Mutations in an antibody Fv against the RNA-binding protein KhpA

The target was KhpA, an RNA-binding protein from Bifidobacteriaceae; the sequence used may be one domain of it. Its site spanned strands, loops and helical surface, and was rich in arginine and lysine. All structures and binding outcomes described here were computed, and none was measured.

Target sequence: MLAQAVEHLIKNIVDFPDDVSVKSHENARGELIRVRVNPEDIGRVIGRNGRTANAVRTVIQAISDHKVRVDIMDVRK

Starting design: VH: EVTLKESGPALVKPTQTLTLTCTFSGFSLSTNGIGVGWIRQPPGKALEWLANIEWSGDKGYNPSLKNRLTISKDTSKNQVVLTMTNMDPVDTATYYCARLIEDLFDVWGQGTMVTVSS VL: DIQMTQSPSSLSASVGDRVTITCLASEDILSLLAWYQQKPGKAPKLLIYAADNLQSGVPSRFSGSGSGTDYTLTISSLQPEDFATYYCQQYFDDPLTFGGGTKVEIK

The binder's heavy and light chains are marked HC and LC, with residues numbered sequentially along each chain rather than by an antibody scheme. Each design was made from the best design so far and compared with it.

1. Lysine went in place of LC Asp93, which lay against target Asn27 and hydrogen-bonded to the backbone of target Ala28. The prediction was that, if tested, this design would come out far behind the starting one, and it was dropped. No reliable bound arrangement emerged. Lysine may have been too long for this spot, with its charge an added burden near target Arg29.

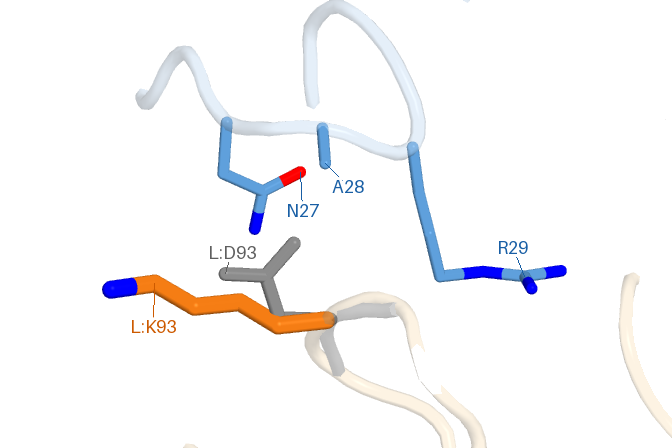
Lysine (orange) in place of LC Asp93 (gray), overlaid on the earlier pose, with target Asn27, Ala28 and Arg29 in blue. Here and below, any dashes link polar atoms that lie close in one sampled model; the text counts only contacts that most of the models share.

2. Valine went in place of LC Ile29, a CDR-L1 residue with no lasting target contact. The mutation had a neutral influence on predicted binding and was not kept. Valine also stayed clear of the target, which probably explains why a slightly smaller side chain mattered little.

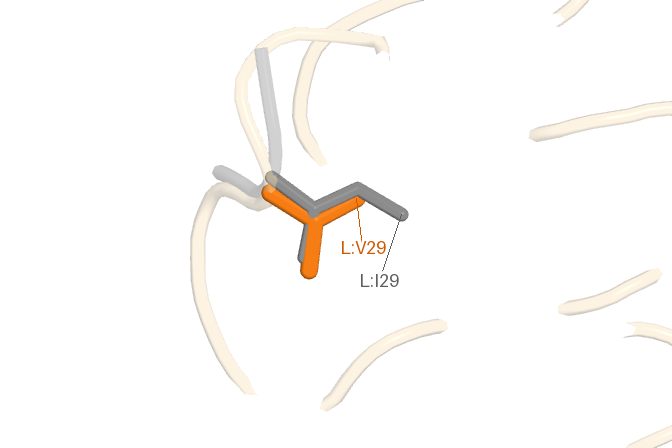
Valine in place of LC Ile29, with no target residue near enough to draw.

3. Phenylalanine went in place of LC Leu30, and glutamine in place of LC Asp94. The leucine had touched target His25 and made a backbone hydrogen bond to target Arg34; the aspartate had formed a salt bridge with target Arg29. Under these mutations the modelled interface became far weaker, and both were dropped. The binder could not be placed with confidence. Crowding by the ring or loss of the charge pair could have been responsible.

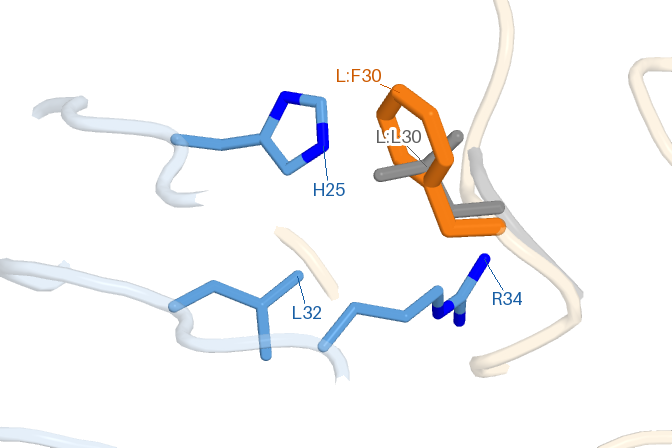
Phenylalanine in place of LC Leu30, overlaid on the earlier pose, with target His25, Leu32 and Arg34.

4. Phenylalanine went in place of HC Gly33, which sat in CDR-H1 without steadily touching the target. The result was likely a better binder, by prediction, and became the best design so far. The ring rested on target Arg57 and Gln61, probably burying helical surface that glycine, with no side chain, could not reach.

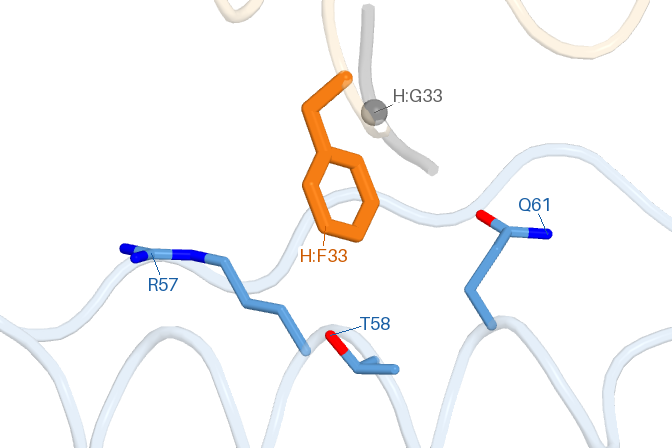
Phenylalanine in place of HC Gly33, with target Arg57, Thr58 and Gln61.

5. Glutamate went in place of HC Asn52, a CDR-H2 residue that only grazed target Arg29. Predicted affinity improved, and the mutation was carried forward. Glutamate formed salt bridges with target Arg29 and Lys67, although HC Asp103 no longer packed against that arginine. Longer reach and a negative charge appeared to suit this basic patch.

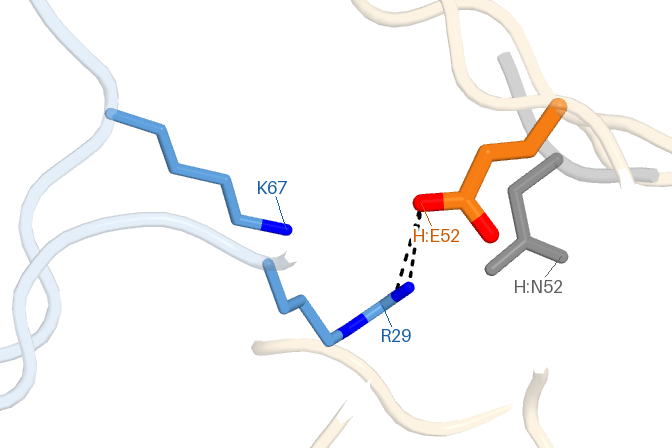
Glutamate in place of HC Asn52, with target Arg29 and Lys67.

6. Glutamine went in place of HC Asp58, which brushed target Lys67, and serine in place of LC Asp93, which touched target Asn27 and bonded to the Ala28 backbone. If tested, this design would be expected to come out ahead of the best design so far, and both mutations were kept. Glutamine remained at the fringe of target Lys67, while serine held the Asn27 contact without the hydrogen bond. These contacts did not explain the gain, and neither mutation could be credited alone.

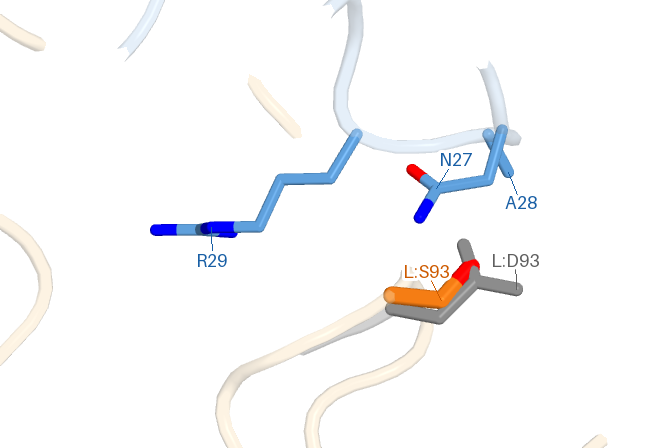
Serine in place of LC Asp93, with target Asn27, Ala28 and Arg29.

7. Asparagine went in place of HC Asp103, the CDR-H3 residue that formed salt bridges with target Arg29, Lys67 and Arg69. The mutation disfavored binding in the model and was set aside. Asparagine still lay against target Arg69 and hydrogen-bonded to Arg29, and HC Glu52 picked up a bridge to target Lys67 that had lapsed in design 6. Since the amide is about the size of the acid, the missing charge was the likely cost.

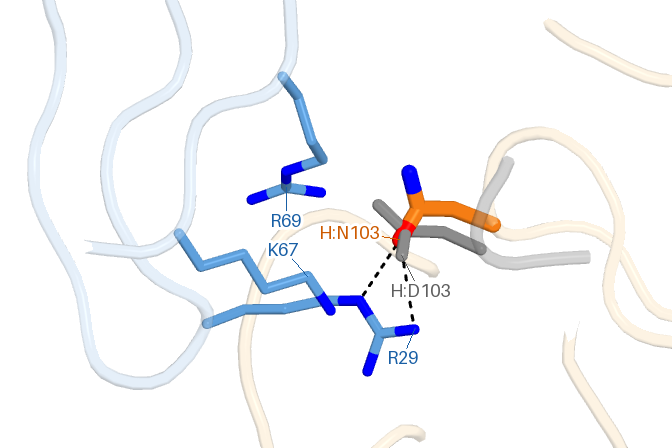
Asparagine in place of HC Asp103, with target Arg29, Lys67 and Arg69.

8. Glutamate went in place of LC Phe92 in CDR-L3, which covered target His25 and Leu32 and made backbone hydrogen bonds to target Asn27 and Arg69. Under this mutation the predicted interface became much weaker, so phenylalanine stayed. The model gave no dependable complex. Even on a basic target, a carboxylate was probably a poor substitute for a ring lying over a nonpolar patch.

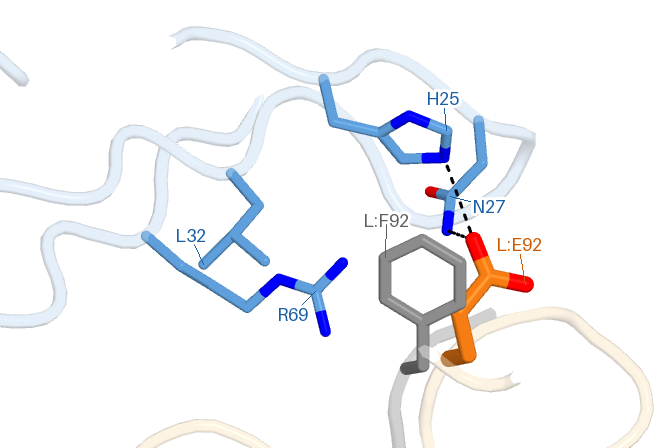
Glutamate in place of LC Phe92, with target His25, Asn27, Leu32 and Arg69.

9. Glutamine went in place of LC Leu30, which contacted target His25 and Arg34, and serine in place of LC Leu32, which met the target's own Leu32. The pair was predicted to make a far poorer binder and was discarded. How this design would sit on the target was uncertain. Loss of hydrophobic packing from CDR-L1 was a plausible cause, though the two mutations were not separated here.

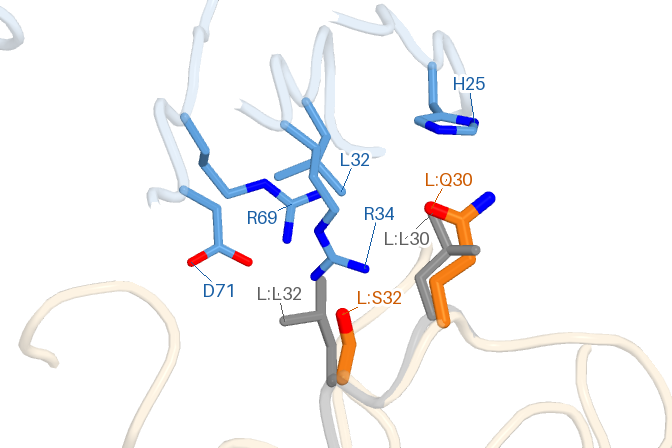
Glutamine in place of LC Leu30 and serine in place of LC Leu32, overlaid on the earlier pose, with target His25, Leu32, Arg34, Arg69 and Asp71.

10. Tyrosine went in place of HC Phe33, which by then rested on target Arg57, Thr58 and Gln61, and arginine in place of LC Tyr91, which made a backbone hydrogen bond to target Arg69. Computed affinity was greatly diminished, and neither was kept. The new tyrosine lost target Gln61 but bonded to the Thr58 backbone, the new arginine retained the bond to target Arg69, and HC Glu52 bridged to target Lys67. Positive charge beside target Arg69 may have been unfavorable, but the tyrosine could also have contributed.

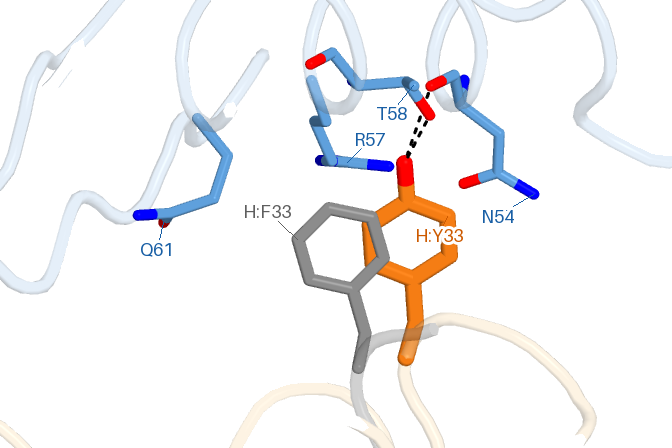
Tyrosine in place of HC Phe33, with target Asn54, Arg57, Thr58 and Gln61.

11. Glutamine alone went in place of LC Leu30, the neighbor of target His25 and Arg34. In a test, this design would be expected to fall far behind the best design so far, and it was dropped. No well-defined binding position was found. This mutation was therefore damaging even without the serine of design 9, probably because a polar amide could not reproduce leucine's packing against the histidine.

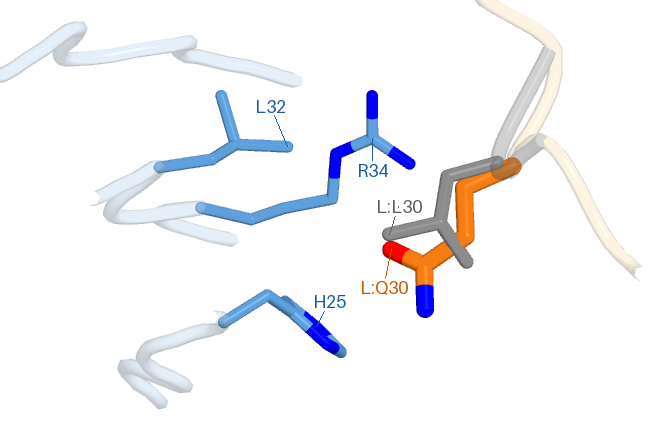
Glutamine in place of LC Leu30, overlaid on the earlier pose, with target His25, Leu32 and Arg34.

12. Asparagine went back in place of HC Glu52, which had a salt bridge with target Arg29. The reversal was predicted to disfavor binding, so glutamate stayed. Asparagine scarcely reached the arginine. This agreed with design 5 and supported the charge pair as the source of that gain.

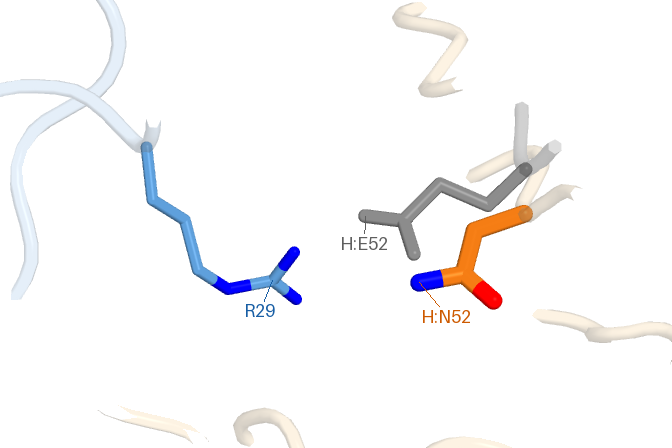
Asparagine in place of HC Glu52, with target Arg29.

13. Tryptophan went in place of HC Asp103, the partner of target Arg29, Lys67 and Arg69. Under this mutation the computed interface became far weaker, and aspartate was retained. The indole spread over target Arg69, Val70 and Asp71, but the position's salt bridges were gone. Broader packing apparently could not make up for the charge.

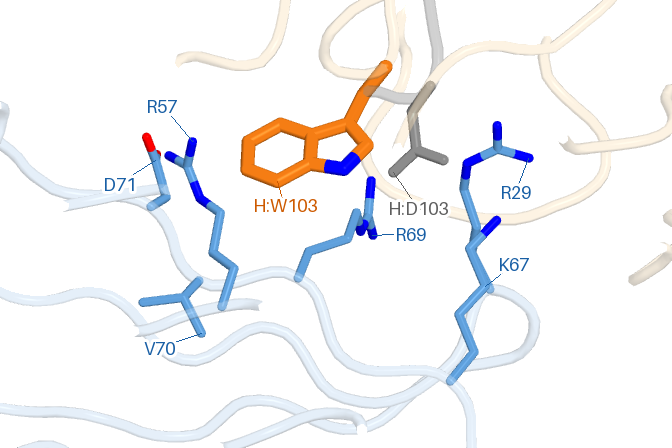
Tryptophan in place of HC Asp103, with target Arg29, Arg57, Lys67, Arg69, Val70 and Asp71.

14. Glutamate went in place of LC Asp52, which formed a salt bridge from CDR-L2 to target Lys77. The binder was predicted to be about on par with the best design so far and did not replace it. Glutamate made only glancing contact with the lysine, suggesting that this bridge to the end of the target chain contributed little.

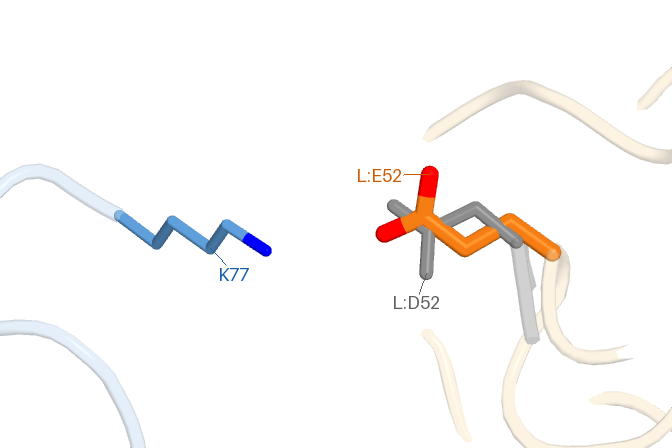
Glutamate in place of LC Asp52, with target Lys77.

15. Proline went in place of HC Glu52, which paired with target Arg29, and tryptophan in place of LC Phe92, which lay over target His25 and Leu32. Predicted affinity fell sharply, and both were rejected. Proline had no lasting target contact, whereas tryptophan kept the old contacts and also packed against target Glu26, Asn27 and Arg69. HC Glu102 gained a bridge to target Arg57, but LC Leu32, Ser93 and Asp94 lost packing against target Leu32, Asn27 and Ala28, respectively. The lost acid, proline's backbone constraint or displacement by the larger ring could each have mattered.

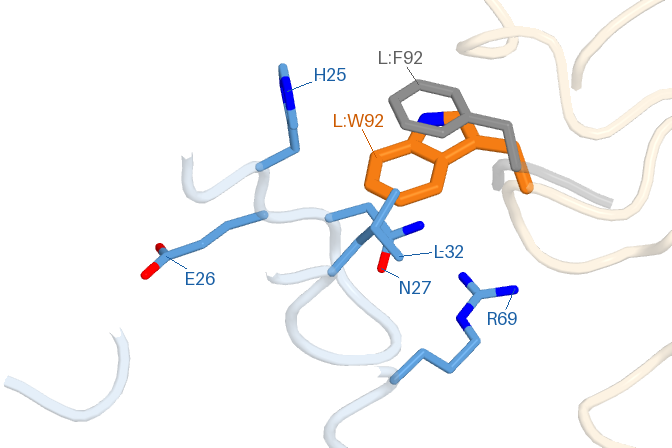
Tryptophan in place of LC Phe92, with target His25, Glu26, Asn27, Leu32 and Arg69.

16. Asparagine went in place of LC Ser93, which touched target Asn27. If tested, it would be expected to come out about level with the best design so far, and serine stayed. Asparagine kept that contact and hydrogen-bonded to the backbone of target Ala28, while LC Leu32 parted from target Leu32. A short polar side chain seemed sufficient, with or without the bond.

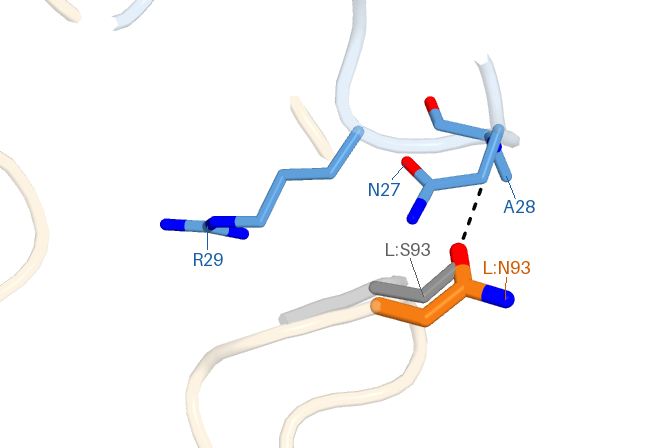
Asparagine in place of LC Ser93, with target Asn27, Ala28 and Arg29.

17. Asparagine went in place of LC Phe92, the ring over target His25 and Leu32. The mutation strongly disfavored modelled binding and was not kept. The backbone bonds to target Asn27 and Arg69 survived, and asparagine added a hydrogen bond to Asn27, but the ring's packing vanished. HC Phe33, LC Leu32 and LC Asp94 also lost contacts, while HC Glu102 bridged to target Arg57 and HC Asp103 packed against target Arg29. The gains apparently could not replace the nonpolar cover.

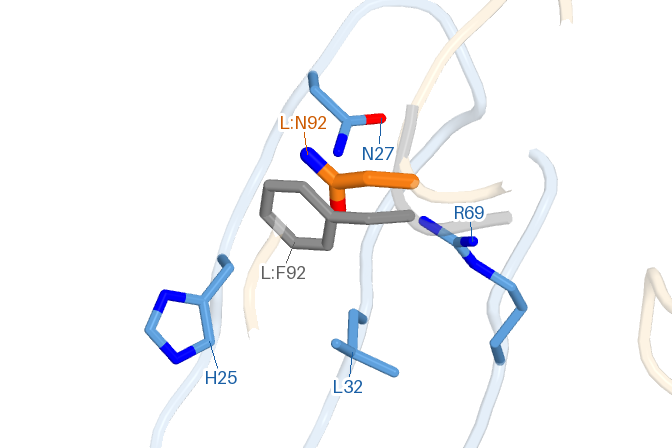
Asparagine in place of LC Phe92, with target His25, Asn27, Leu32 and Arg69.

18. Glutamine went in place of LC Ser93, which sat against target Asn27. Under this mutation the predicted interface became far weaker, and serine was retained. Glutamine still touched target Asn27, HC Asp103 packed against target Arg29, and LC Leu32 lost target Leu32. That loss had carried no penalty in design 16, so the contacts did not explain the outcome. Taken with the lysine of design 1, it suggested a limit on side-chain length.

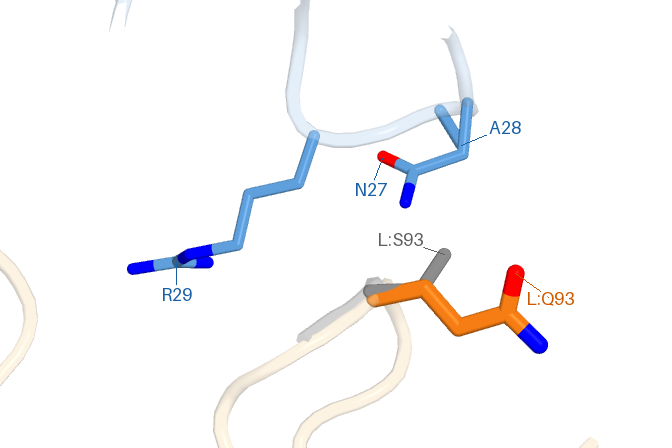
Glutamine in place of LC Ser93, with target Asn27, Ala28 and Arg29.

The best design overall was design 6, which carried HC Phe33, HC Glu52, HC Gln58 and LC Ser93. It was predicted to bind far better than the starting design, and its interface was modelled with confidence.

Final design: VH: EVTLKESGPALVKPTQTLTLTCTFSGFSLSTNFIGVGWIRQPPGKALEWLAEIEWSGQKGYNPSLKNRLTISKDTSKNQVVLTMTNMDPVDTATYYCARLIEDLFDVWGQGTMVTVSS VL: DIQMTQSPSSLSASVGDRVTITCLASEDILSLLAWYQQKPGKAPKLLIYAADNLQSGVPSRFSGSGSGTDYTLTISSLQPEDFATYYCQQYFSDPLTFGGGTKVEIK

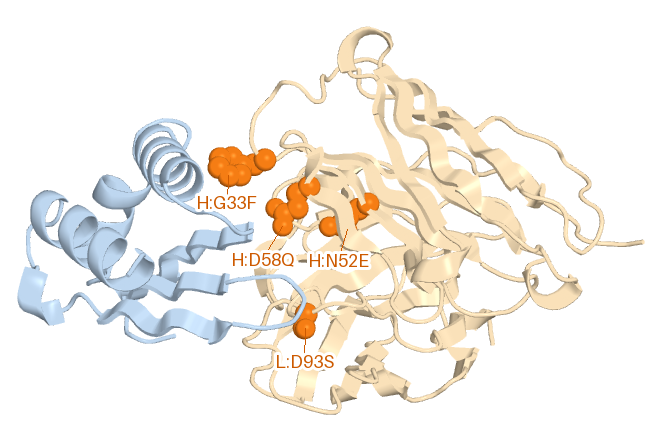
The whole final complex, with the target in pale blue, the binder in pale orange and the side chains that differ from the start as orange spheres.

The predictions favored acids facing the target's Arg29, Lys67 and Arg69, most clearly aspartate at HC 103 and glutamate at HC 52. HC Glu54 and LC Asp94 also bridged to this cluster, but neither was changed alone. Over target His25 and Leu32, the preference was for nonpolar side chains, with leucine at LC 30 and phenylalanine at LC 92. Phenylalanine at HC 33 added packing on the target helix, and LC 93 suited a short polar residue such as serine or asparagine. Conservative changes at LC 29 and LC 52 made little difference.

The predictions argued against removing the charge at HC 52 or HC 103, placing polar residues at LC 30 or LC 92, and putting long side chains at LC 93. Added positive charge near the target's arginines also looked risky, although its effect was never separated from side-chain length or a second mutation.